# Variants of an antibody Fv against ribosomal protein L22e

The target is ribosomal protein L22e from Dikarya, whose residues carry no prefix: MTSTTQKFFVDFKKPATDGVFDGPAFEKFLHDRIKVAGRAGQLGDKIKIQSEGVHKLSVSSTIPFSKRYLKYLTKKFLKKHQIRNYIRVIASSKNTYELRYFVVDEQDPEDDDDAAP

The starting Fv, numbered sequentially along its heavy (H:) and light (L:) chains, is: VH: EVQLLESGGGLVQPGGSLRLSCAASGFTIGDYFMSWVRQAPGKGLEWVSSINAGEDDTYYADSVKGRFTISRDNSKNTLYLQMNSLRAEDTAVYYCARGGSISSAFGWTLSVWGQGTTVTVSS VL: QAVLTQPASLSASPGASASLTCTLRSGIRVERKAVYWYQQKPGSPPQYLLRYANDFIKQQGSGVPSRFSGSKDASANAGILLISGLQSEDEADYYCMIIHDEGMVFGGGTKLTVL

Computed backbone of the complex, before any changes:
Amino acid sequence: MTSTTQKFFVDFKKPATDGVFDGPAFEKFLHDRIKVAGRAGQLGDKIKIQSEGVHKLSVSSTIPFSKRYLKYLTKKFLKKHQIRNYIRVIASSKNTYELRYFVVDEQDPEDDDDAAP
Amino acid sequence: EVQLLESGGGLVQPGGSLRLSCAASGFTIGDYFMSWVRQAPGKGLEWVSSINAGEDDTYYADSVKGRFTISRDNSKNTLYLQMNSLRAEDTAVYYCARGGSISSAFGWTLSVWGQGTTVTVSS
Amino acid sequence: QAVLTQPASLSASPGASASLTCTLRSGIRVERKAVYWYQQKPGSPPQYLLRYANDFIKQQGSGVPSRFSGSKDASANAGILLISGLQSEDEADYYCMIIHDEGMVFGGGTKLTVL
């Protein structure tokens, strides 16, 4: 029985280019916060976080790992860095989130964050 | 010690061409976001062009698109700016600047600057 | 309308504070930009001072004294460079910069005179 590798992407090109998003800090945050068997920061060979160029990263997993969990962690990072008021996490494709600025007439509710799976 | 040294400036007629060089020492130029910024006499700073680490992306100000080409030669640790179809308004001191490394945040932060090389475009 | 507007000149006394503004064009919100600051003395290349996006996303340039700091005034749509405890060596031209449309945009610069 072979495990299925899941791979998700976060594209943060726009806010990183503008200087309001710290990609390396985000990569470290994901490493430190993703839980495997209830333990954060101990990814082993089950979860791999890689830079995909300077403005995108991937999270690969051989264990169950939801796209929604990645969205939750990404929103949590945005809150920690005081940029959540400007930046929304948008599904741009099946396996990719993109960080975009809010549209003028739209608001992101503060209590809309999902619990980790 | 990290240093950048520009060369290749000079006097050239409108429509002419010139290639600027920026020799880097104390670091590997291919690992860094690199930029050219110019300053016309008595005027402010104007961004010209940038190249990211790995040479996959280049960026140009609208005023130079189609006329200028940024490149680098990692074996010579040197950044270049090829300037074609030069105009009087291209007259300036041209600075080479180093941004962030491929692994660092905020690559567009120009933390190291050269002394500049002067380009004069005049009939 | 220029993307970034800086006053052409500003004067202040030694020991006082100077507040240098960098106002963004209508349609570009300062909240969504890191504002970069550079110092240039006559006959010398520019030097990086600092960047400021917010209190959690900022960086002081190497060797830049802590009396230089960045902030923003969202109501004025402006980045601000504060220089406290002014010294004669602070007399220089100061440029702000932002990343906009995949390029760098500099302000016109402010000449700070310390009298």

All structures here are models, and every effect on binding is predicted from their interfaces rather than measured.

## 1. H:S104K + H:F106W + L:F56M + L:E102D

This combination is expected to weaken binding, so the starting design remains the running best. In that design, H:F106 in CDR-H3 rests on G19 and D22, L:F56 in CDR-L2 lies against H81 and Q82, and L:E102 in CDR-L3 forms a salt bridge with K13. H:S104 has no consistent partner.

The variant cannot be placed reliably on the target. Tryptophan may crowd the G19 loop, or the shorter aspartate may fall short of K13, but the effects cannot be separated.

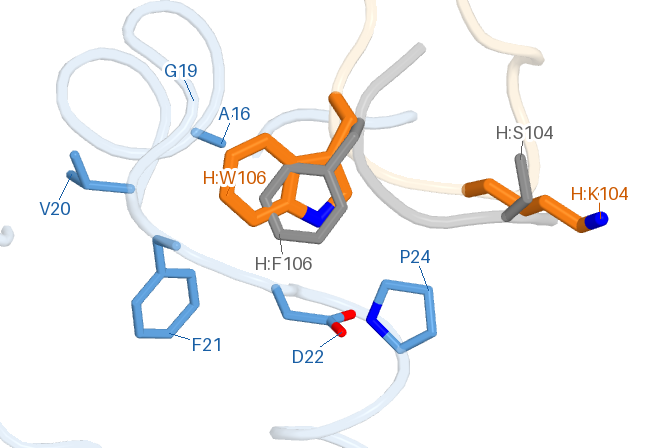
H:F106W and H:S104K near target G19, F21, D22 and P24, with old side chains gray, new ones orange and target residues blue. The close-ups each come from a single predicted structure, whose polar contacts are dashed; the description keeps to bonds found in a majority of the models.

## 2. H:W108R + L:F56V

Predicted affinity after H:W108R + L:F56V is improved, and both changes enter the running best. L:V56 still lies against H81 and Q82, so that contact does not need an aromatic ring. In CDR-H3, H:W108 packs against T17, whereas the arginine only grazes it. Shedding bulky rings may let the loops settle more comfortably, but no new contact accounts for the gain.

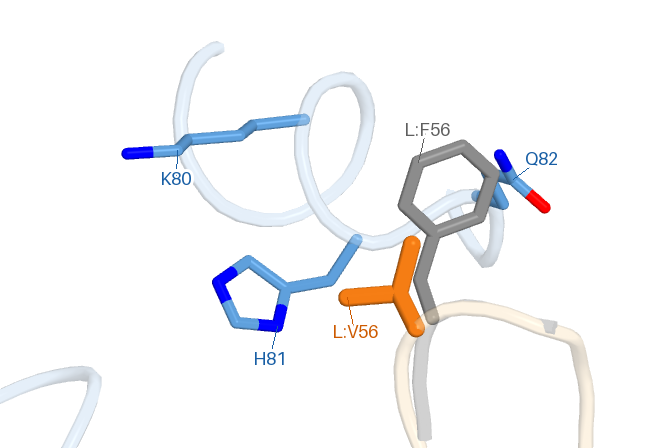
L:F56V beside target K80, H81 and Q82.

## 3. L:I99S

There is reason to expect that L:I99S makes binding stronger, and it is carried forward. The isoleucine in CDR-L3 leans on T17 and D18. Serine stays against T17 and adds a hydrogen bond to its backbone, while L:K33 gains packing against D18. The benefit could come from the new bond, or from a less bulky side chain leaving room around D18.

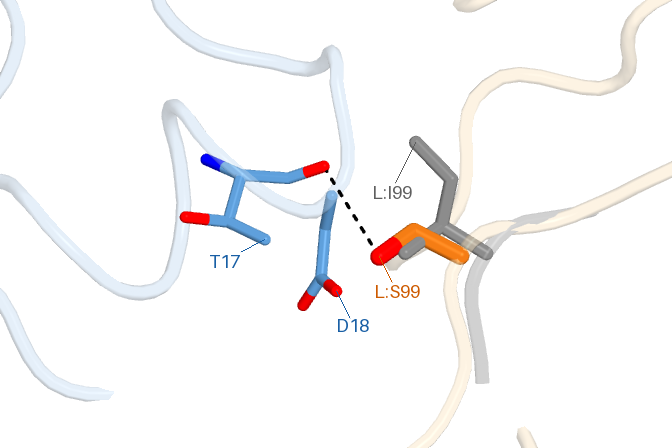
L:I99S beside target T17 and D18.

## 4. H:F106L + L:R32N + L:N54D + L:S99T

These changes are expected to weaken binding greatly, and none is kept. In the running best, H:F106 covers G19, F21 and D22, and L:R32 in CDR-L1 lies against Y101, with hydrogen bonds to Y101 and the F102 backbone. L:N54 in CDR-L2 bonds to the backbone of H81 and Q82, as L:S99 does to that of T17.

The variant has no dependable docking. Aspartate cannot donate hydrogen bonds as asparagine can, which is one plausible cost alongside the loss of the ring and the long arginine.

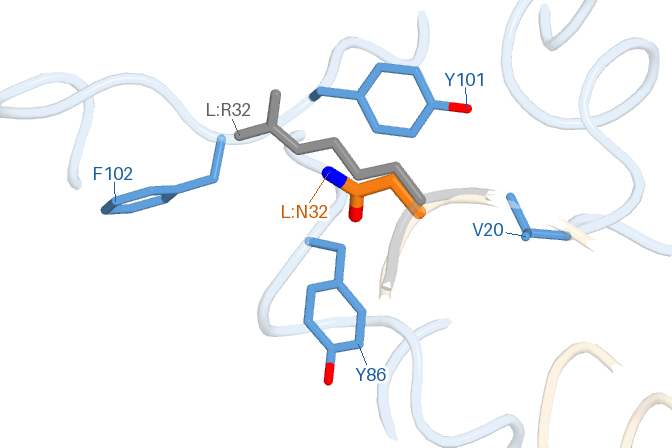
L:R32N, overlaid on the earlier design's pose, with target V20, Y86, Y101 and F102.

## 5. H:F106I + L:I57N

Modelled affinity after this pair is sharply reduced, and the running best stands. H:I106 keeps D22 but loses G19 and F21, suggesting that a branched side chain cannot span this loop as the flat ring does. In CDR-L2, L:I57N trades hydrophobic contact with I83 for a hydrogen bond to the V20 backbone, and L:N54 loses its bond to Q82. Either change could be responsible.

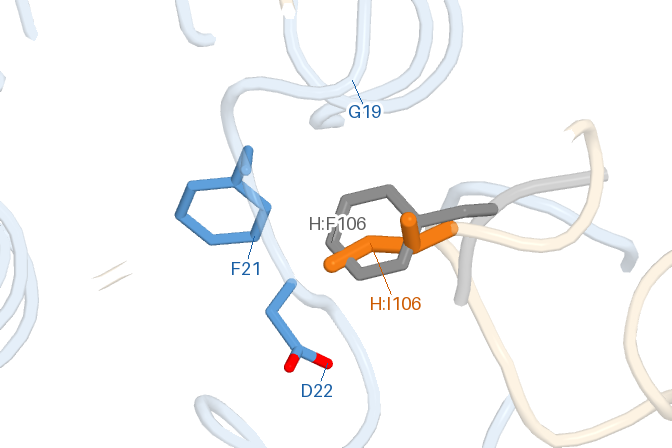
H:F106I with target G19, F21 and D22.

## 6. H:S101T + L:V56I

We can expect this pair to make binding much weaker, and it is set aside. H:S101 in CDR-H3 has no persistent target contact, while L:V56 sits against H81 and Q82. Each change adds just one carbon, yet the variant finds no convincing position on the target. The contacts do not explain so large an effect.

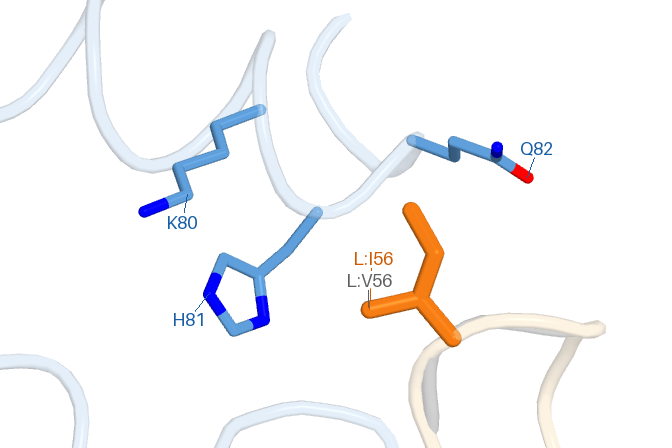
L:V56I, overlaid on the earlier design's pose, with target K80, H81 and Q82.

## 7. L:K33E + L:A34K

L:K33E + L:A34K is expected to weaken binding severely and is not retained. These CDR-L1 residues both engage D18: L:K33 packs against it and forms a salt bridge, and L:A34 bonds to it backbone to backbone while touching G19.

The variant's placement is uncertain. Glutamate might relieve the repulsion between L:K33 and nearby K14, but it would face the negative D18. A lysine at L:34 probably also crowds the close approach of the two backbones.

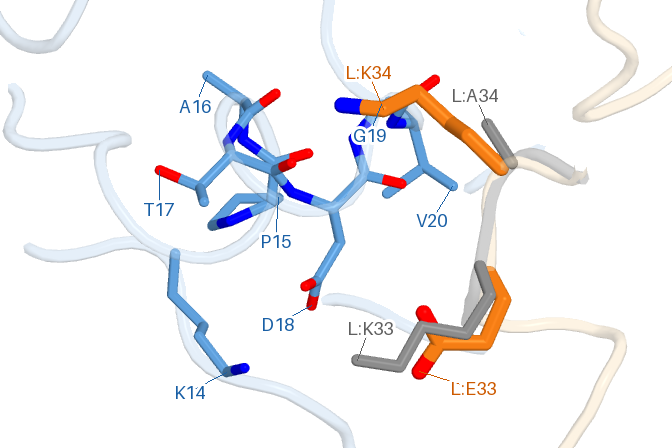
L:A34K and L:K33E, overlaid on the earlier design's pose, with target residues K14 to V20.

## 8. L:R32F + L:S99V

Computed affinity after L:R32F + L:S99V is improved, making this the running best. L:F32 gives up the arginine's hydrogen bond to F102, keeps its own backbone bond to Y101, and packs against Y86 as well as Y101. An aromatic ring plausibly suits these tyrosines.

L:V99 stays on T17 without the serine's hydrogen bond, and L:E102 regains the salt bridge to K13 seen in the starting design. Neither change can be credited alone, but the serine's bond appears dispensable here.

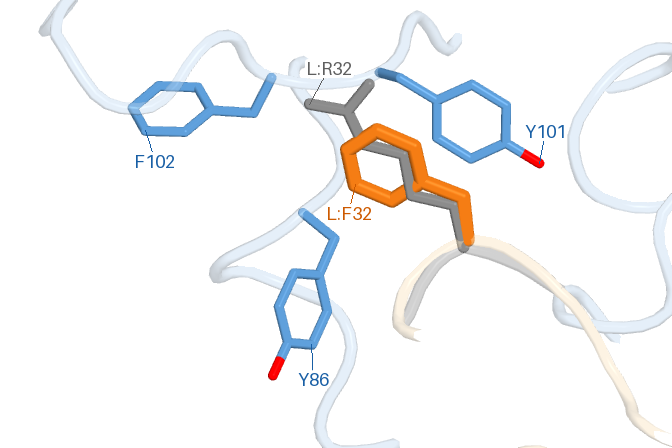
L:R32F with target Y86, Y101 and F102.

## 9. H:F106S + L:F32R + L:I57N + L:V99I

There is reason to expect much weaker binding from this set, so it is dropped. Serine at H:106 lets go of G19, F21 and D22, the Fv shifts, and H:A105 comes off P24. L:N57 again exchanges I83 for the V20 backbone.

L:R32 contacts Y86, Y101 and F102, though its backbone bond to Y101 is gone, and L:I99 reaches D18 as well as T17. These added contacts apparently cannot offset the lost packing.

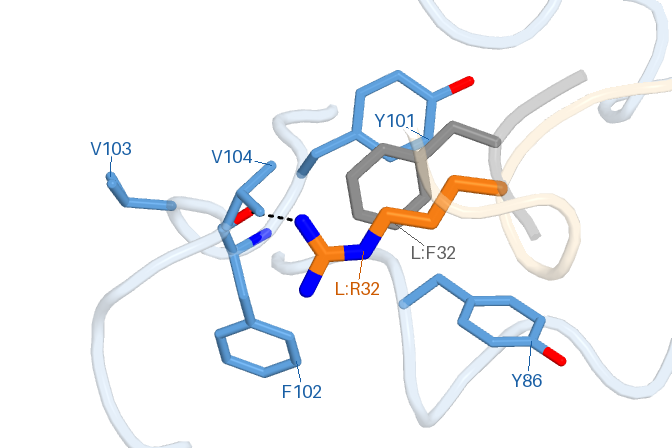
L:F32R with target Y86 and residues Y101 to V104.

## 10. H:F106E + H:R108Q + L:A34N + L:V56H

This variant is expected to weaken binding substantially, leaving the running best unchanged. No trustworthy arrangement of the complex emerges, so only the old contacts offer clues. Glutamate at H:106 would replace the ring with a negative charge beside D22, and asparagine at L:34 could disturb the backbone bond to D18. The changes at H:R108, which skims T17, and L:V56, on H81 and Q82, may contribute too.

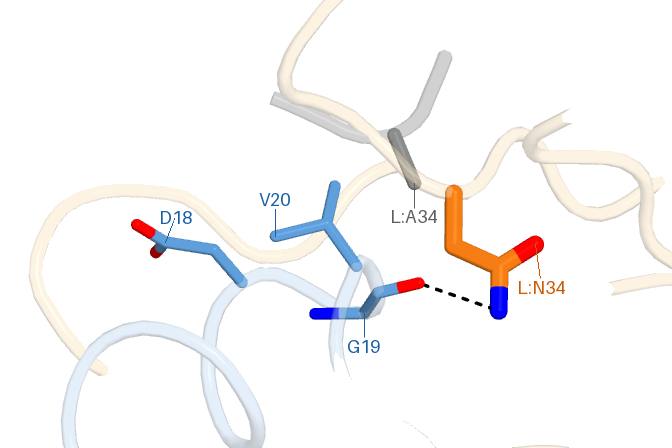
L:A34N beside target D18, G19 and V20.

## 11. H:F106Y + L:I57W

Predicted affinity after this pair is greatly reduced, and neither change is kept. Both enlarge side chains already touching the target, H:F106 on G19, F21 and D22, and L:I57 on I83. There may be no room for the added hydroxyl or the much larger indole, but the variant's geometry is too uncertain to tell.

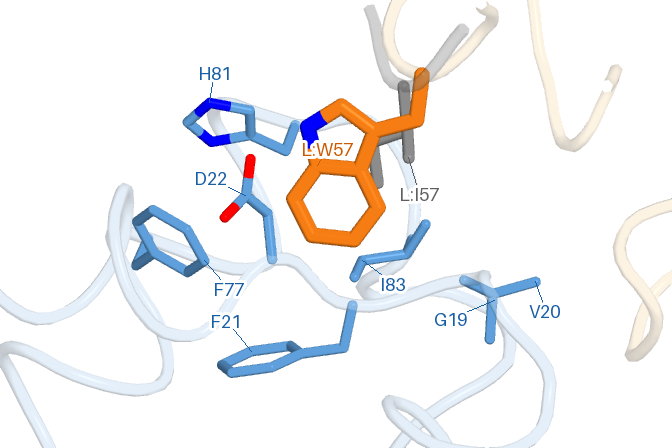
L:I57W with target residues including V20, F77, H81 and I83.

## 12. H:I102L + L:R29H + L:D55E + L:V56L

We can expect these changes to make binding neither appreciably stronger nor weaker, and the running best stays. Most are peripheral: H:L102 brushes V54 as the isoleucine does, L:R29H swaps glancing contact with F102 and V104 for V103, and L:D55E loses a faint touch on Q82. L:L56 preserves the packing on H81 and Q82. L:N54 loses its bond to Q82 with no evident net cost.

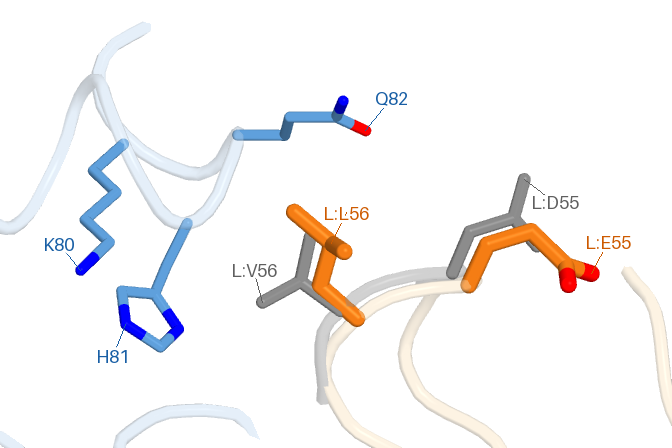
L:V56L and L:D55E beside target K80, H81 and Q82.

## 13. L:A53W

L:A53W is expected to weaken binding drastically, so alanine stays. Its methyl group in CDR-L2 sits directly against V20, and with tryptophan the Fv no longer docks in a well-defined way. The likely reason is steric: a space that suits a methyl would struggle to take an indole without pushing the surfaces apart.

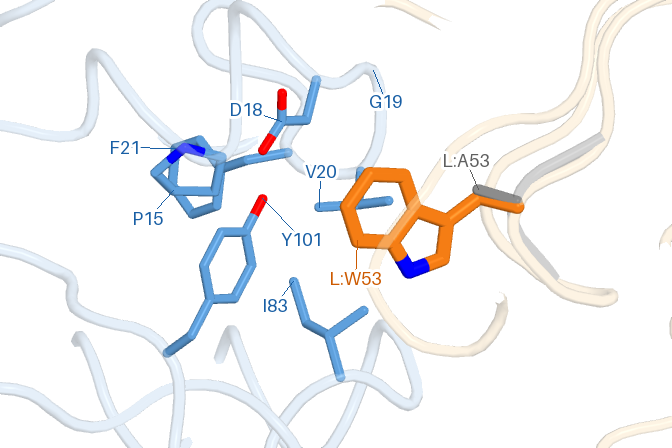
L:A53W, overlaid on the earlier design's pose, with target residues including V20, I83 and Y101.

## 14. L:N54E

Modelled affinity after L:N54E is far lower, and asparagine is retained. L:N54 hydrogen-bonds to the backbone of H81 and Q82, while the glutamate variant cannot be positioned with confidence. Glutamate is longer, charged and has no side-chain donor, so the site probably prefers a short neutral amide. That reading also fits the variant containing L:N54D.

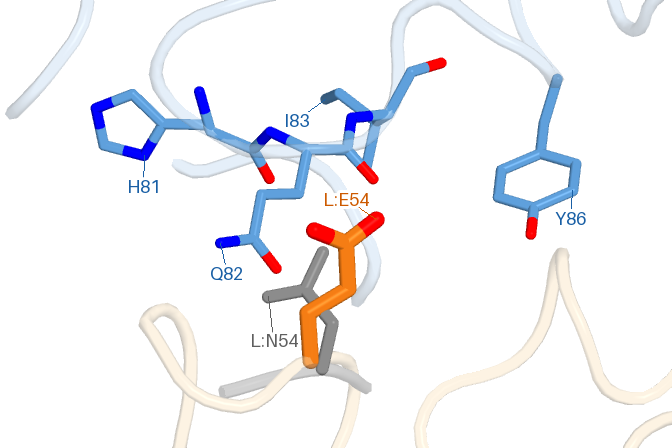
L:N54E, overlaid on the earlier design's pose, with target H81, Q82, I83 and Y86.

## 15. H:I102L + H:A105G + H:G107L + L:I57T

There is reason to expect that this combination makes binding stronger, and it becomes the running best. In CDR-H3, H:L102 and H:L107 both pack against V54, where the isoleucine makes only light contact and the glycine no stable one.

Elsewhere the interface loosens. H:A105G gives up packing on D22 and P24 for a light touch on P24, L:I57T leaves I83 and skims G19, V20 and H81, and L:N54 loses its bond to Q82. The hydrophobic patch on V54 plausibly outweighs these losses. H:I102L does not produce that packing in variant 12, so it may depend on the accompanying changes.

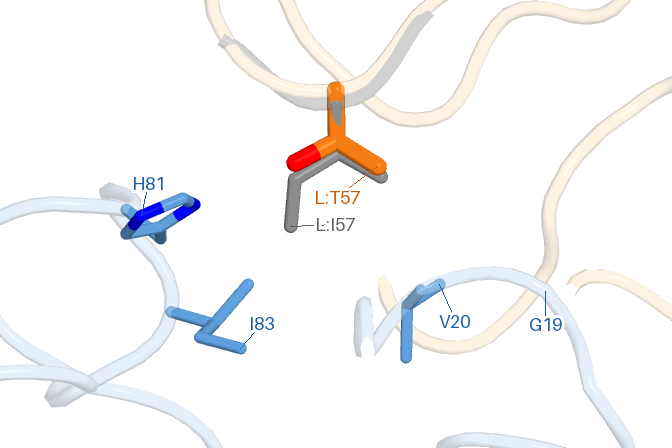
L:I57T with target G19, V20, H81 and I83.

## 16. H:E55A + L:V99N

This pair is expected to leave binding about as it is, and it is not adopted. H:E55A in CDR-H2 removes a marginal contact with G53. L:N99 stays against T17 and adds a hydrogen bond to its backbone, as serine does. That bond brings no clear net advantage here, suggesting that fit matters more than polarity at L:99.

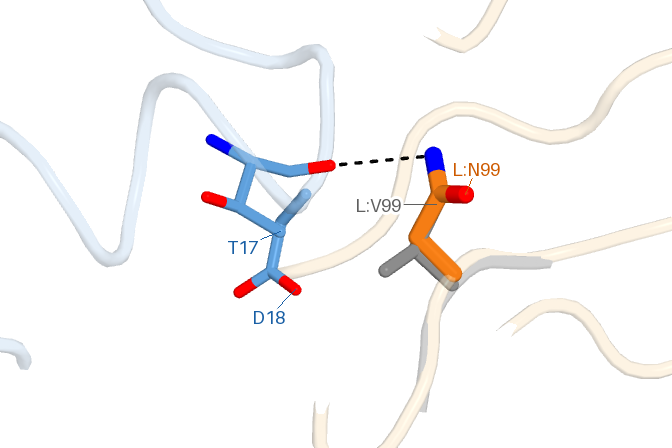
L:V99N beside target T17 and D18.

## The overall best and what the target wants

Variant 15 is the overall best, with a confidently modelled interface and much stronger predicted binding than the start. It carries H:I102L + H:A105G + H:G107L + H:W108R + L:R32F + L:F56V + L:I57T + L:I99V.

Its sequence is: VH: EVQLLESGGGLVQPGGSLRLSCAASGFTIGDYFMSWVRQAPGKGLEWVSSINAGEDDTYYADSVKGRFTISRDNSKNTLYLQMNSLRAEDTAVYYCARGGSLSSGFLRTLSVWGQGTTVTVSS VL: QAVLTQPASLSASPGASASLTCTLRSGIRVEFKAVYWYQQKPGSPPQYLLRYANDVTKQQGSGVPSRFSGSKDASANAGILLISGLQSEDEADYYCMIVHDEGMVFGGGTKLTVL

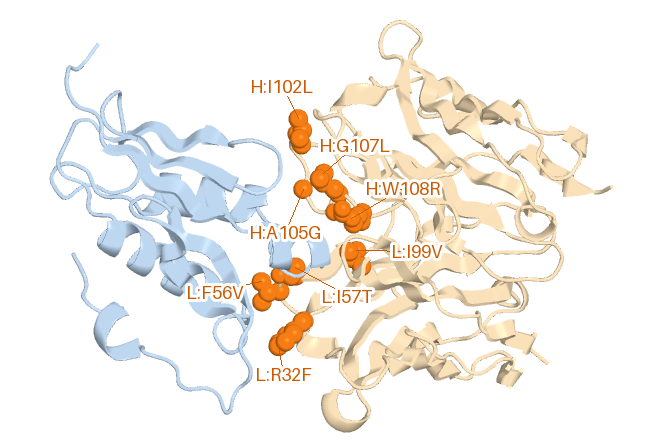
The final complex, with the target pale blue, the binder pale orange and side chains that differ from the start as orange spheres.

The predictions favor a close fit along target residues T17 to D22. That means a positive L:K33 facing D18, small alanines at L:34 and L:53 against G19 and V20, and a compact residue at L:99, where serine, valine and asparagine are all accommodated. Phenylalanine at H:106 covers G19, F21 and D22. Every variant replacing it is predicted to bind less well, although each carries other changes too.

Around this core, the favored design sets an aromatic L:F32 against Y86 and Y101, with L:E31 also on Y86. It has a neutral amide at L:54 for the H81 backbone, a modest aliphatic residue at L:56 for H81 and Q82, and an acidic L:E102 for K13. Leucines at H:102 and H:107 cover V54.

The clearest things to avoid, each isolated by a single change, are a bulky side chain at L:53 and glutamate at L:54. The combined variants also argue against reversing the charge facing D18, enlarging L:34, placing asparagine or tryptophan at L:57, and giving up the phenylalanine at H:106.